# Fitting a minibinder to a bacterial carrier domain

How can a small helical protein cover exposed hydrophobic side chains while accommodating the charges around them? Burying nonpolar surface is generally favorable, but polar groups that lose water need new partners. This site on a bacterial carrier domain-containing protein presents both demands.

Target sequence: MRPQSEDELADLIINWVRENKQTNGSTPVAINRETDLLKSGLLDSFGFIDLIVFIESHNGFKVELTDVDPEEFSVVRGLSRIVMRNHE

Starting binder, 63 residues: SSRYSEEIREIFAEVEREASPKDMVEFIIEFLKILRENGYENIEAADRRGAEKFEELLARIRQ

In silico complex, binder last:
Amino acid sequence: MRPQSEDELADLIINWVRENKQTNGSTPVAINRETDLLKSGLLDSFGFIDLIVFIESHNGFKVELTDVDPEEFSVVRGLSRIVMRNHE
Amino acid sequence: SSRYSEEIREIFAEVEREASPKDMVEFIIEFLKILRENGYENIEAADRRGAEKFEELLARIRQ
């Protein structure tokens, strides 16, 4: 089922990350809408790339890649807003 | 084994060591554009085109 809102997409992202995350295992890292997926170490660069590919290929979104704010793009809520803005 | 070539993985590792977070996101975005252009299933073609593009980006970062 394709997400219909930022909240639904954020949930999809969180669930995907939970299944694909990389951690050292020493300190739990919260996964919520304010989480920066790259700075937190939950995903490396390729993990994040795989997330975007998942969003586009499996859910029919086209992620707008021009003029992306780097500080928003890697954050769950920011990424959700960027994706859904182009599909409203 | 990894679905990304050793060459592209080494480039990203160098970027992660040397680049700002902004430059790291730029590299990710440029690789995504290449993947999109080649179809997400053709990783090998994207790797070859990415290596050329990333040499350009690395040169800019190192200046």
């Amino acid at each position: 089922m394709r997400p219909q809102s930022e909240d639904e997409l954020a949930d999809l992202i969180i669930n995907w990350v939970r299944e694909n995350k990389q951690t050292n295992g020493s300190t739990p890292v919260a996964i919520n809408r304010e989480t920066d997926l790259l700075k937190s170490g939950l995903l490396d660069s390729f993990g994040f790339i795989d997330l975007i590919v998942f969003i586009e290929s499996h859910n029919g979104f086209k992620v707008e890649l021009t003029d992306v704010d780097p500080e928003e793009f890697s954050v769950v809520r920011g990424l959700s807003r960027i994706v859904m803005r182009n599909h409203e | 084994s990894s679905r990304y070539s050793e060459e592209i993985r080494e480039i990203f590792a160098e970027v992660e060591r040397e680049a700002s977070p902004k430059d790291m996101v730029e590299f990710i975005i440029e690789f995504l554009k290449i993947l999109r252009e080649n179809g997400y299933e053709n990783i090998e073609a994207a790797d070859r085109r990415g290596a050329e593009k990333f040499e350009e980006l690395l040169a800019r970062i190192r200046q």

All structures and outcomes here are computed predictions, with no measured affinity behind them. Each round mutates the best design so far and is compared with it. Residues belong to the binder unless assigned to the target.

## The start and middle of helix 2

Neither Pro21 nor Glu44 steadily touches the target. In which direction does P21F + E44P shift predicted affinity?

Upward, and both mutations carry forward. Phe21 rests against target Leu38, Lys39, Pro70 and Glu71, while Pro44 makes no steady contact. Added burial is a plausible reason, though neither mutation is tested alone.

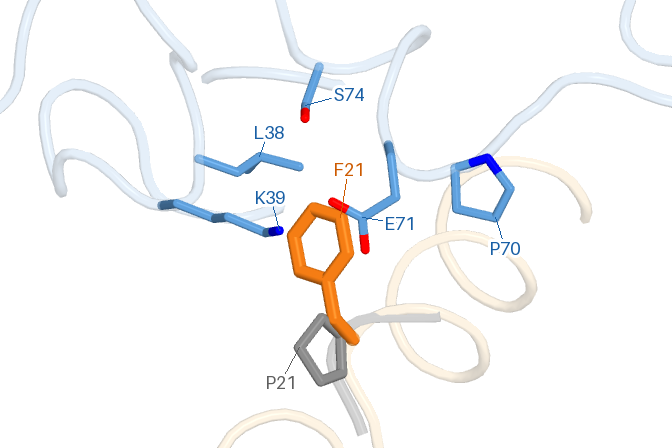
P21F near target Leu38, Lys39 and Pro70, with the old side chain gray, the new one orange and target residues blue. Only one of the repeated predictions is pictured each time, with dashes for its possible hydrogen bonds; the text counts only contacts that most of the models share.

Ile29 nestles against target Leu65, Val68 and Phe73. Does I29Y compromise binding?

Yes, predicted binding suffers. Tyr29 keeps only target Leu65, suggesting that its large, polar-tipped ring fits this hydrophobic patch poorly.

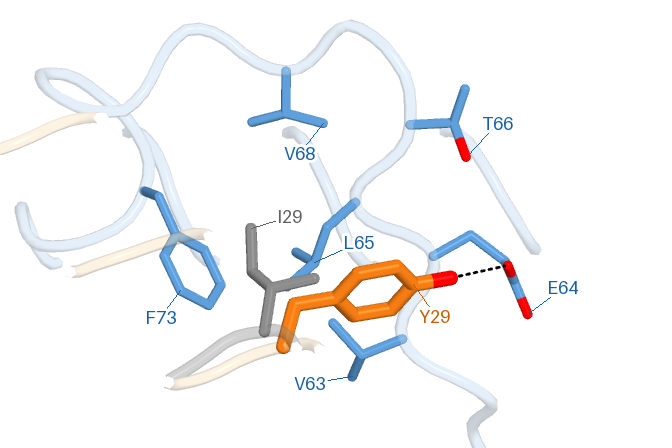
I29Y beside target Leu65, Val68 and Phe73.

Arg9 touches target Phe46, and Val25 touches target Pro70. Is the binder improved by R9Y + V25E?

It appears not; modelled binding worsens. Both contacts persist, and Glu25 also reaches target Phe73. A carboxylate beside nonpolar rings may be costly, although Tyr9 could contribute.

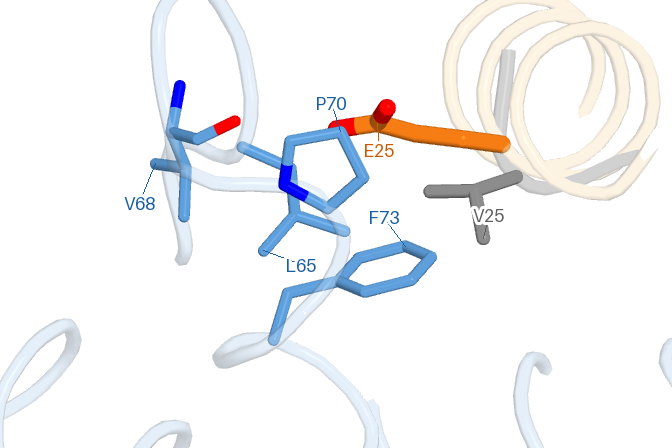
V25E near target Pro70 and Phe73.

Ile8 meets target Phe46, while Phe21 covers target Leu38, Lys39, Pro70 and Glu71. Does I8R + F21V do anything to binding?

Yes, it weakens predicted binding. Arg8 still meets target Phe46, but Val21 retains only target Lys39. Both mutations may reduce hydrophobic burial.

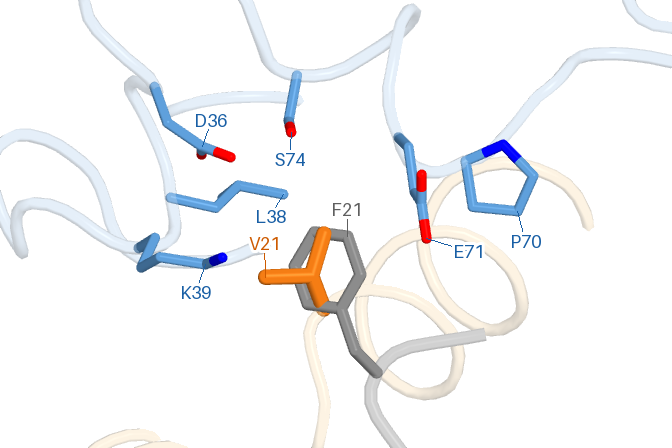
F21V near target Leu38, Lys39, Pro70 and Glu71.

## Along the target's central helix

Arg3 forms a salt bridge with target Asp50, and Ile28 contacts target Leu38, Ser45 and Phe48. Tyr40 lies against target Val53 and Ser57 and hydrogen-bonds to target Glu56. Does R3H + I28T + Y40H weaken or strengthen the grip?

It weakens the computed grip. His3 only grazes target Asp50 and Thr28 contacts target Ile49 instead, although His40 hydrogen-bonds to target Glu56 and Ser57. The losses together may outweigh the added bond.

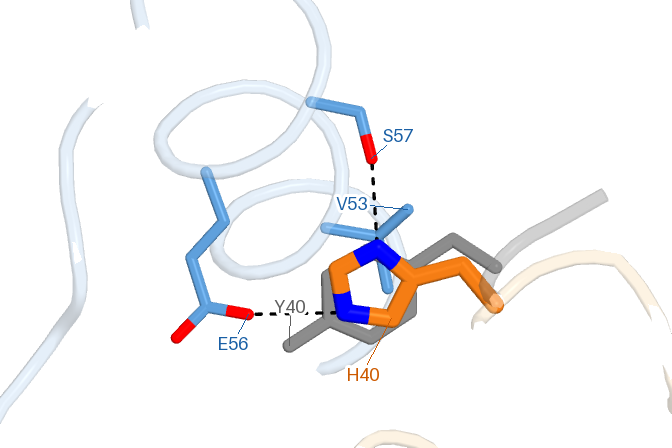
Y40H beside target Val53, Glu56 and Ser57.

Arg36 forms a salt bridge with target Glu56, hydrogen-bonds to the backbone of target Val63, and touches target Lys62 and Leu65. Ala45 has no steady contact. Does R36Q + A45G affect binding?

It doesn't appear to in the prediction, so the pair is set aside. Gln36 trades the salt bridge for a hydrogen bond and leaves the like-charged target Lys62, while Gly45 has no steady partner. Gains and costs may cancel.

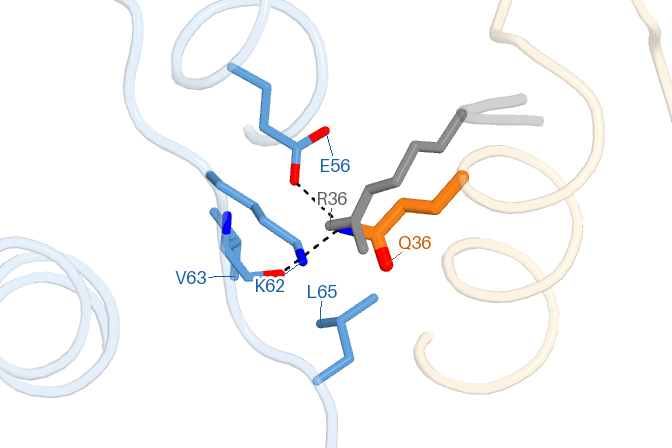
R36Q among target Glu56, Lys62, Val63 and Leu65.

Phe21 covers target Leu38, Lys39, Pro70 and Glu71; Leu32 sits against target Ile49, Ile52 and Leu65. Which way does F21M + L32Q move affinity?

Downward; affinity is expected to drop. Met21 keeps only target Leu38 and Lys39. Gln32 touches target Ile52 and hydrogen-bonds to target Glu56, probably too little compensation for the nonpolar packing lost at both positions.

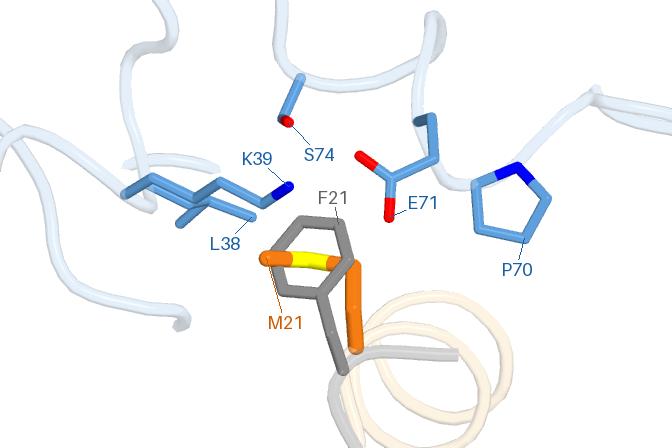
F21M near target Leu38, Lys39 and Pro70.

Ile8 touches target Phe46, Phe31 touches target Ile49, and Arg36 pairs with target Glu56. Does I8R + F31V + R36K compromise binding?

Yes, predicted binding falls sharply. Arg8 has no steady contact, while Val31 still touches target Ile49 and Lys36 preserves the salt bridge. Reduced hydrophobic bulk at positions 8 and 31 may be responsible.

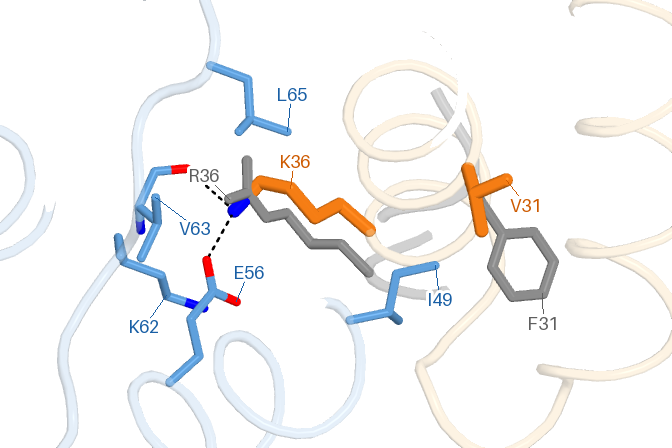
R36K and F31V with target Ile49, Glu56 and Leu65.

Arg36 pairs with target Glu56 while lying near target Lys62. Is the binder improved by R36Q alone?

It appears so: predicted binding improves, and Gln36 carries forward. It hydrogen-bonds to the target's Glu56 and Val63 backbone and touches target Leu65. The neutral amide plausibly satisfies these partners without repelling target Lys62. A45G apparently offsets this benefit in the earlier pair, perhaps because glycine destabilizes helices.

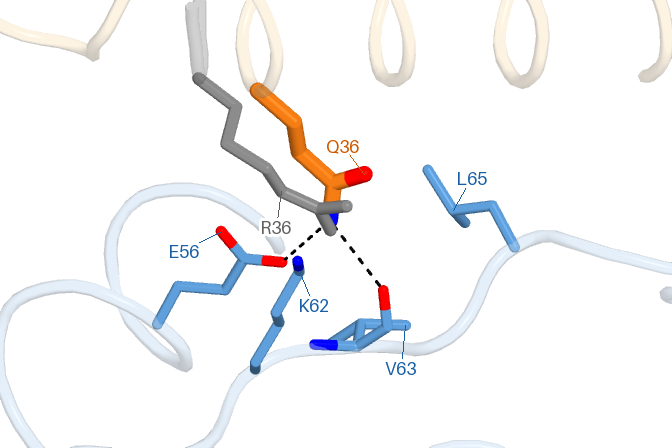
R36Q beside target Glu56, Lys62 and Val63.

## Around the target's Phe46 and Phe73

Arg9 leans on target Phe46, and Phe12 on target Ser45, Phe46 and Ile49. Does R9Q + F12Y change binding at all?

Yes, it weakens modelled binding. Both new residues keep the same partners, so the contacts do not explain the decline.

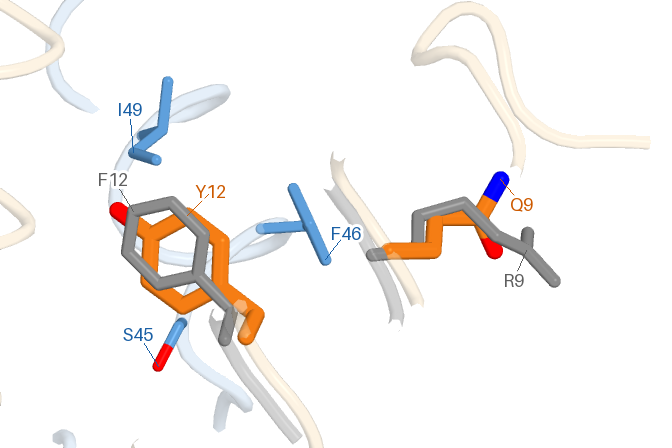
F12Y and R9Q with target Ser45, Phe46 and Ile49.

Ile8 now only brushes target Phe46. Ile28 contacts target Leu38, Ser45, Phe48 and Ile49, and Ile29 contacts target Val68 and Phe73. Does I8S + I28F + I29V tighten or loosen the grip?

It greatly loosens the predicted grip. Ser8 remains marginal, Phe28 loses target Phe48 and Ile49, and Val29 loses target Val68. Shape seems to matter alongside hydrophobicity, though the effects cannot be separated.

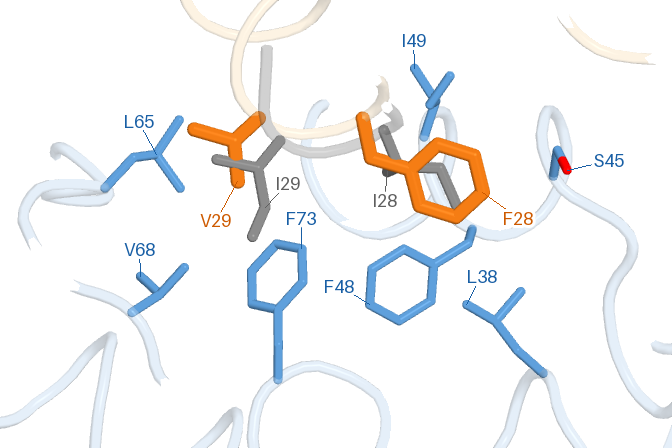
I28F and I29V among target Leu38, Phe48, Val68 and Phe73.

Tyr4 touches target Phe46, Ile29 target Val68 and Phe73, and Lys33 target Leu65. Does Y4L + I29V + K33W affect binding?

It seems to: computed binding becomes far weaker. Leu4 has no steady contact, Val29 again misses target Val68, and Trp33 stays on target Leu65. The smaller residues at 4 and 29 may lack the necessary reach.

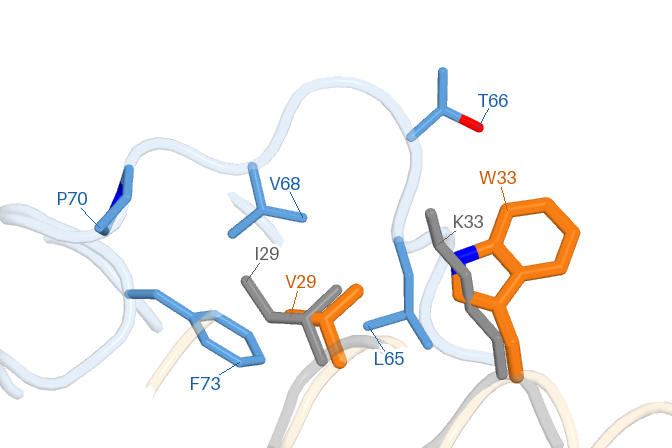
I29V and K33W near target Leu65, Val68 and Phe73.

## The rim and the flanks of helix 2

Ile8 brushes target Phe46, Tyr40 touches target Val53 and hydrogen-bonds to target Glu56, and Phe54 has no steady contact. In which direction does I8L + Y40V + F54L shift affinity?

Upward; predicted affinity rises, and all three carry forward. Leu8 settles against target Phe46, Val40 only skims the surface, and Leu54 has no steady partner. Tyr4 also regains a hydrogen bond to target Asp50. A better fit around target Phe46 may help, but no mutation is isolated.

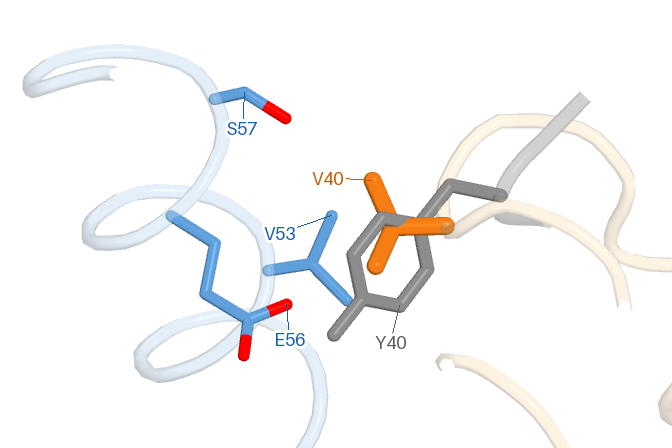
Y40V beside target Val53, Glu56 and Ser57.

Glu26 touches target Pro70; Phe27 and Ile61 lack steady target contacts. Does E26R + F27Q + I61V compromise binding relative to the best design so far?

Yes, severely, according to the prediction. Arg26 still touches target Pro70 and no contact disappears, leaving the result unexplained. The binder's internal packing or charge balance might be disturbed.

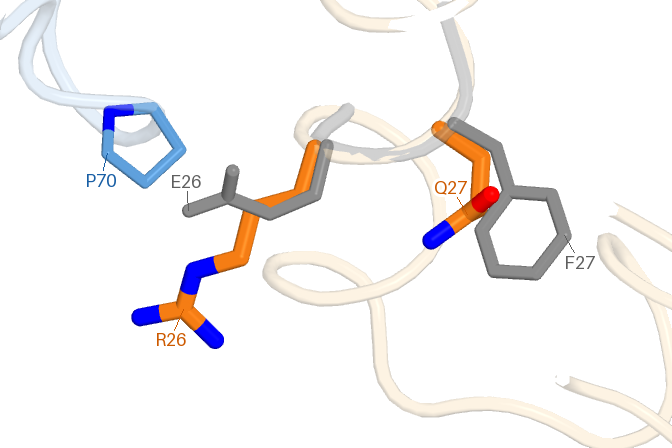
E26R and F27Q with target Pro70.

Val25 meets target Pro70 and Phe73, Phe31 meets target Ile49, and Gln36 hydrogen-bonds to target Glu56 and Val63. Is the binder improved by V25T + F31K + Q36E?

It appears not; predicted binding is far worse. The binder cannot be placed reliably, so its new contacts are unknown. Plausible liabilities include added polarity on the hydrophobic face and a negative charge near target Glu56.

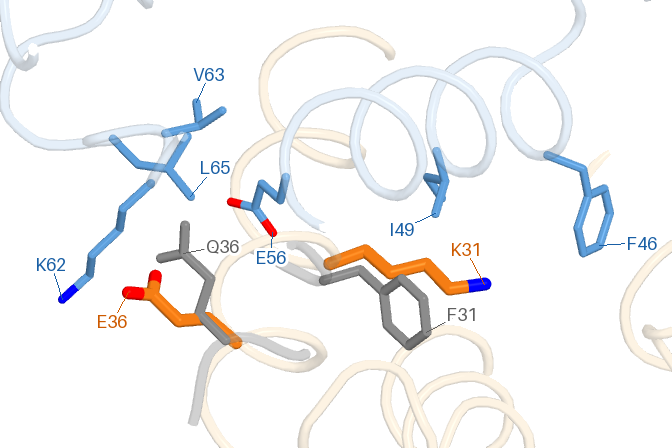
Q36E and F31K with target Ile49, Glu56 and Val63.

Phe21 contacts target Leu38, Lys39 and Glu71, while Ile29 contacts target Val68 and Phe73. Does F21H + I29T do anything to binding?

Yes, it weakens computed binding. His21 adds hydrogen bonds to the target's Ser74 and Pro70 backbone, and Thr29 exchanges target Val68 for target Leu65. The new bonds may not repay the cost of burying polar groups.

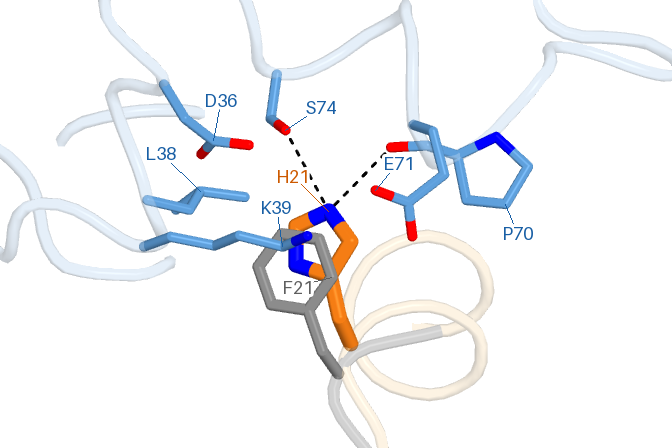
F21H near target Leu38, Lys39, Pro70 and Ser74.

## The binder's N-terminal loop and helix 1

Arg3 forms a salt bridge with target Asp50. Does R3I affect how the binder holds the target?

It doesn't appear to; predicted binding is about the same, and Arg3 stays. Ile3 makes no steady contact, suggesting that the salt bridge contributes little, perhaps because water competes for both charges.

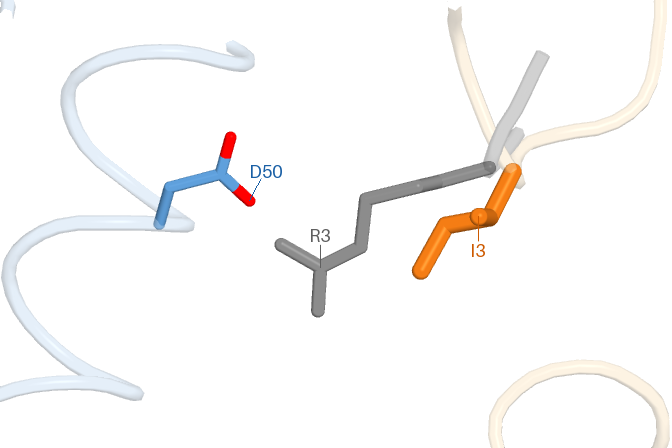
R3I beside target Asp50.

Tyr4 and Arg9 touch target Phe46, Tyr4 also hydrogen-bonds to target Asp50, and Lys33 touches target Leu65. Does Y4V + R9W + K33M weaken or strengthen the grip?

It weakens the modelled grip greatly. Trp9 and Met33 keep their partners, but Val4 loses both, and Leu8 slips off target Phe46. Losing tyrosine may unsettle this end, though the other mutations could contribute.

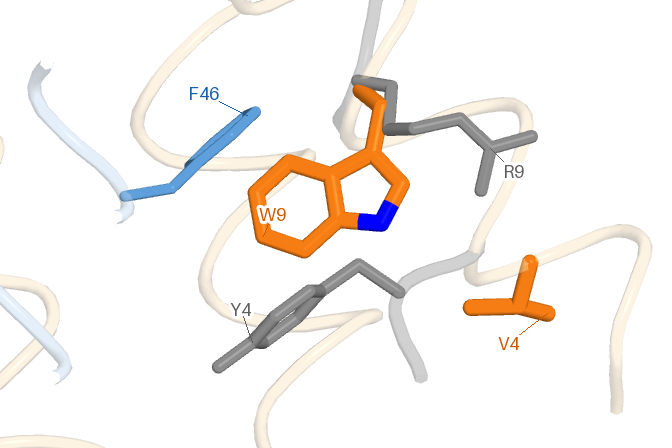
Y4V and R9W near target Phe46, with the old binder laid onto the new pose.

Arg9 touches target Phe46, Phe12 target Ser45 and Phe46, and Lys22 target Pro70. Which way does R9W + F12S + K22F move affinity?

Downward; predicted affinity drops steeply. Trp9 and Phe22 keep their partners, while Ser12 retains only target Phe46. Removing the ring at 12 may leave a gap, and bulky Trp9 may also fit poorly.

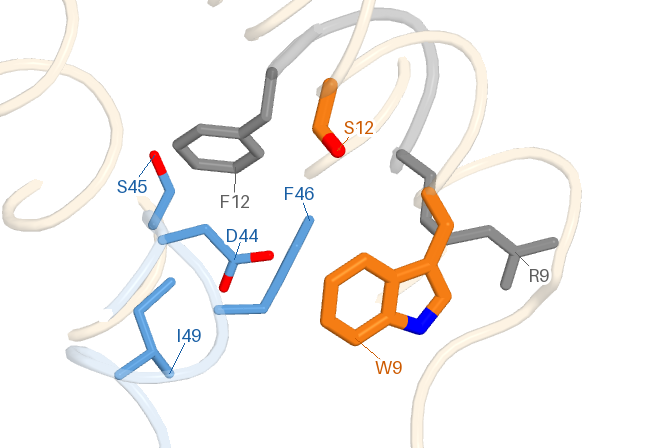
F12S and R9W near target Ser45, Phe46 and Ile49.

## The whole interface

The best design overall carries I8L + P21F + R36Q + Y40V + E44P + F54L. It is predicted to bind far better than the start, with a confidently modelled interface.

Final sequence: SSRYSEELREIFAEVEREASFKDMVEFIIEFLKILQENGVENIPAADRRGAEKLEELLARIRQ

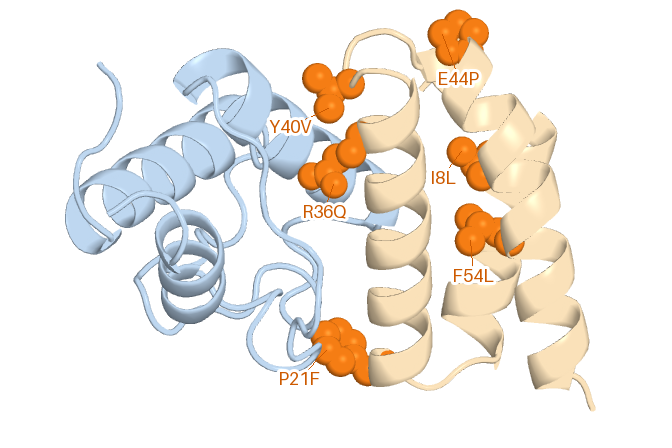
The final complex, with the target pale blue, the binder pale orange and side chains that differ from the start as orange spheres.

The predictions favor a closely fitted hydrophobic face on helix 2. Phe21 covers target Leu38 and Lys39, Val25 and Ile29 meet target Phe73, and Ile28, Phe31 and Leu32 line the target's central helix. Tyr4, Leu8 and Phe12 supply aromatic and aliphatic surface around target Phe46. Single mutations give the clearest preferences: isoleucine over tyrosine at 29, and neutral, hydrogen-bonding glutamine over arginine at 36. The salt bridge at 3 appears dispensable.

With less certainty, because the mutations come in groups, the predictions disfavor polar or charged replacements on the hydrophobic face, shrinking the aromatics at 4, 12, 21, 27 and 31, enlarging Ile28, shortening Ile29 and replacing Arg9. They favor preserving snug nonpolar packing over trading it for extra hydrogen bonds.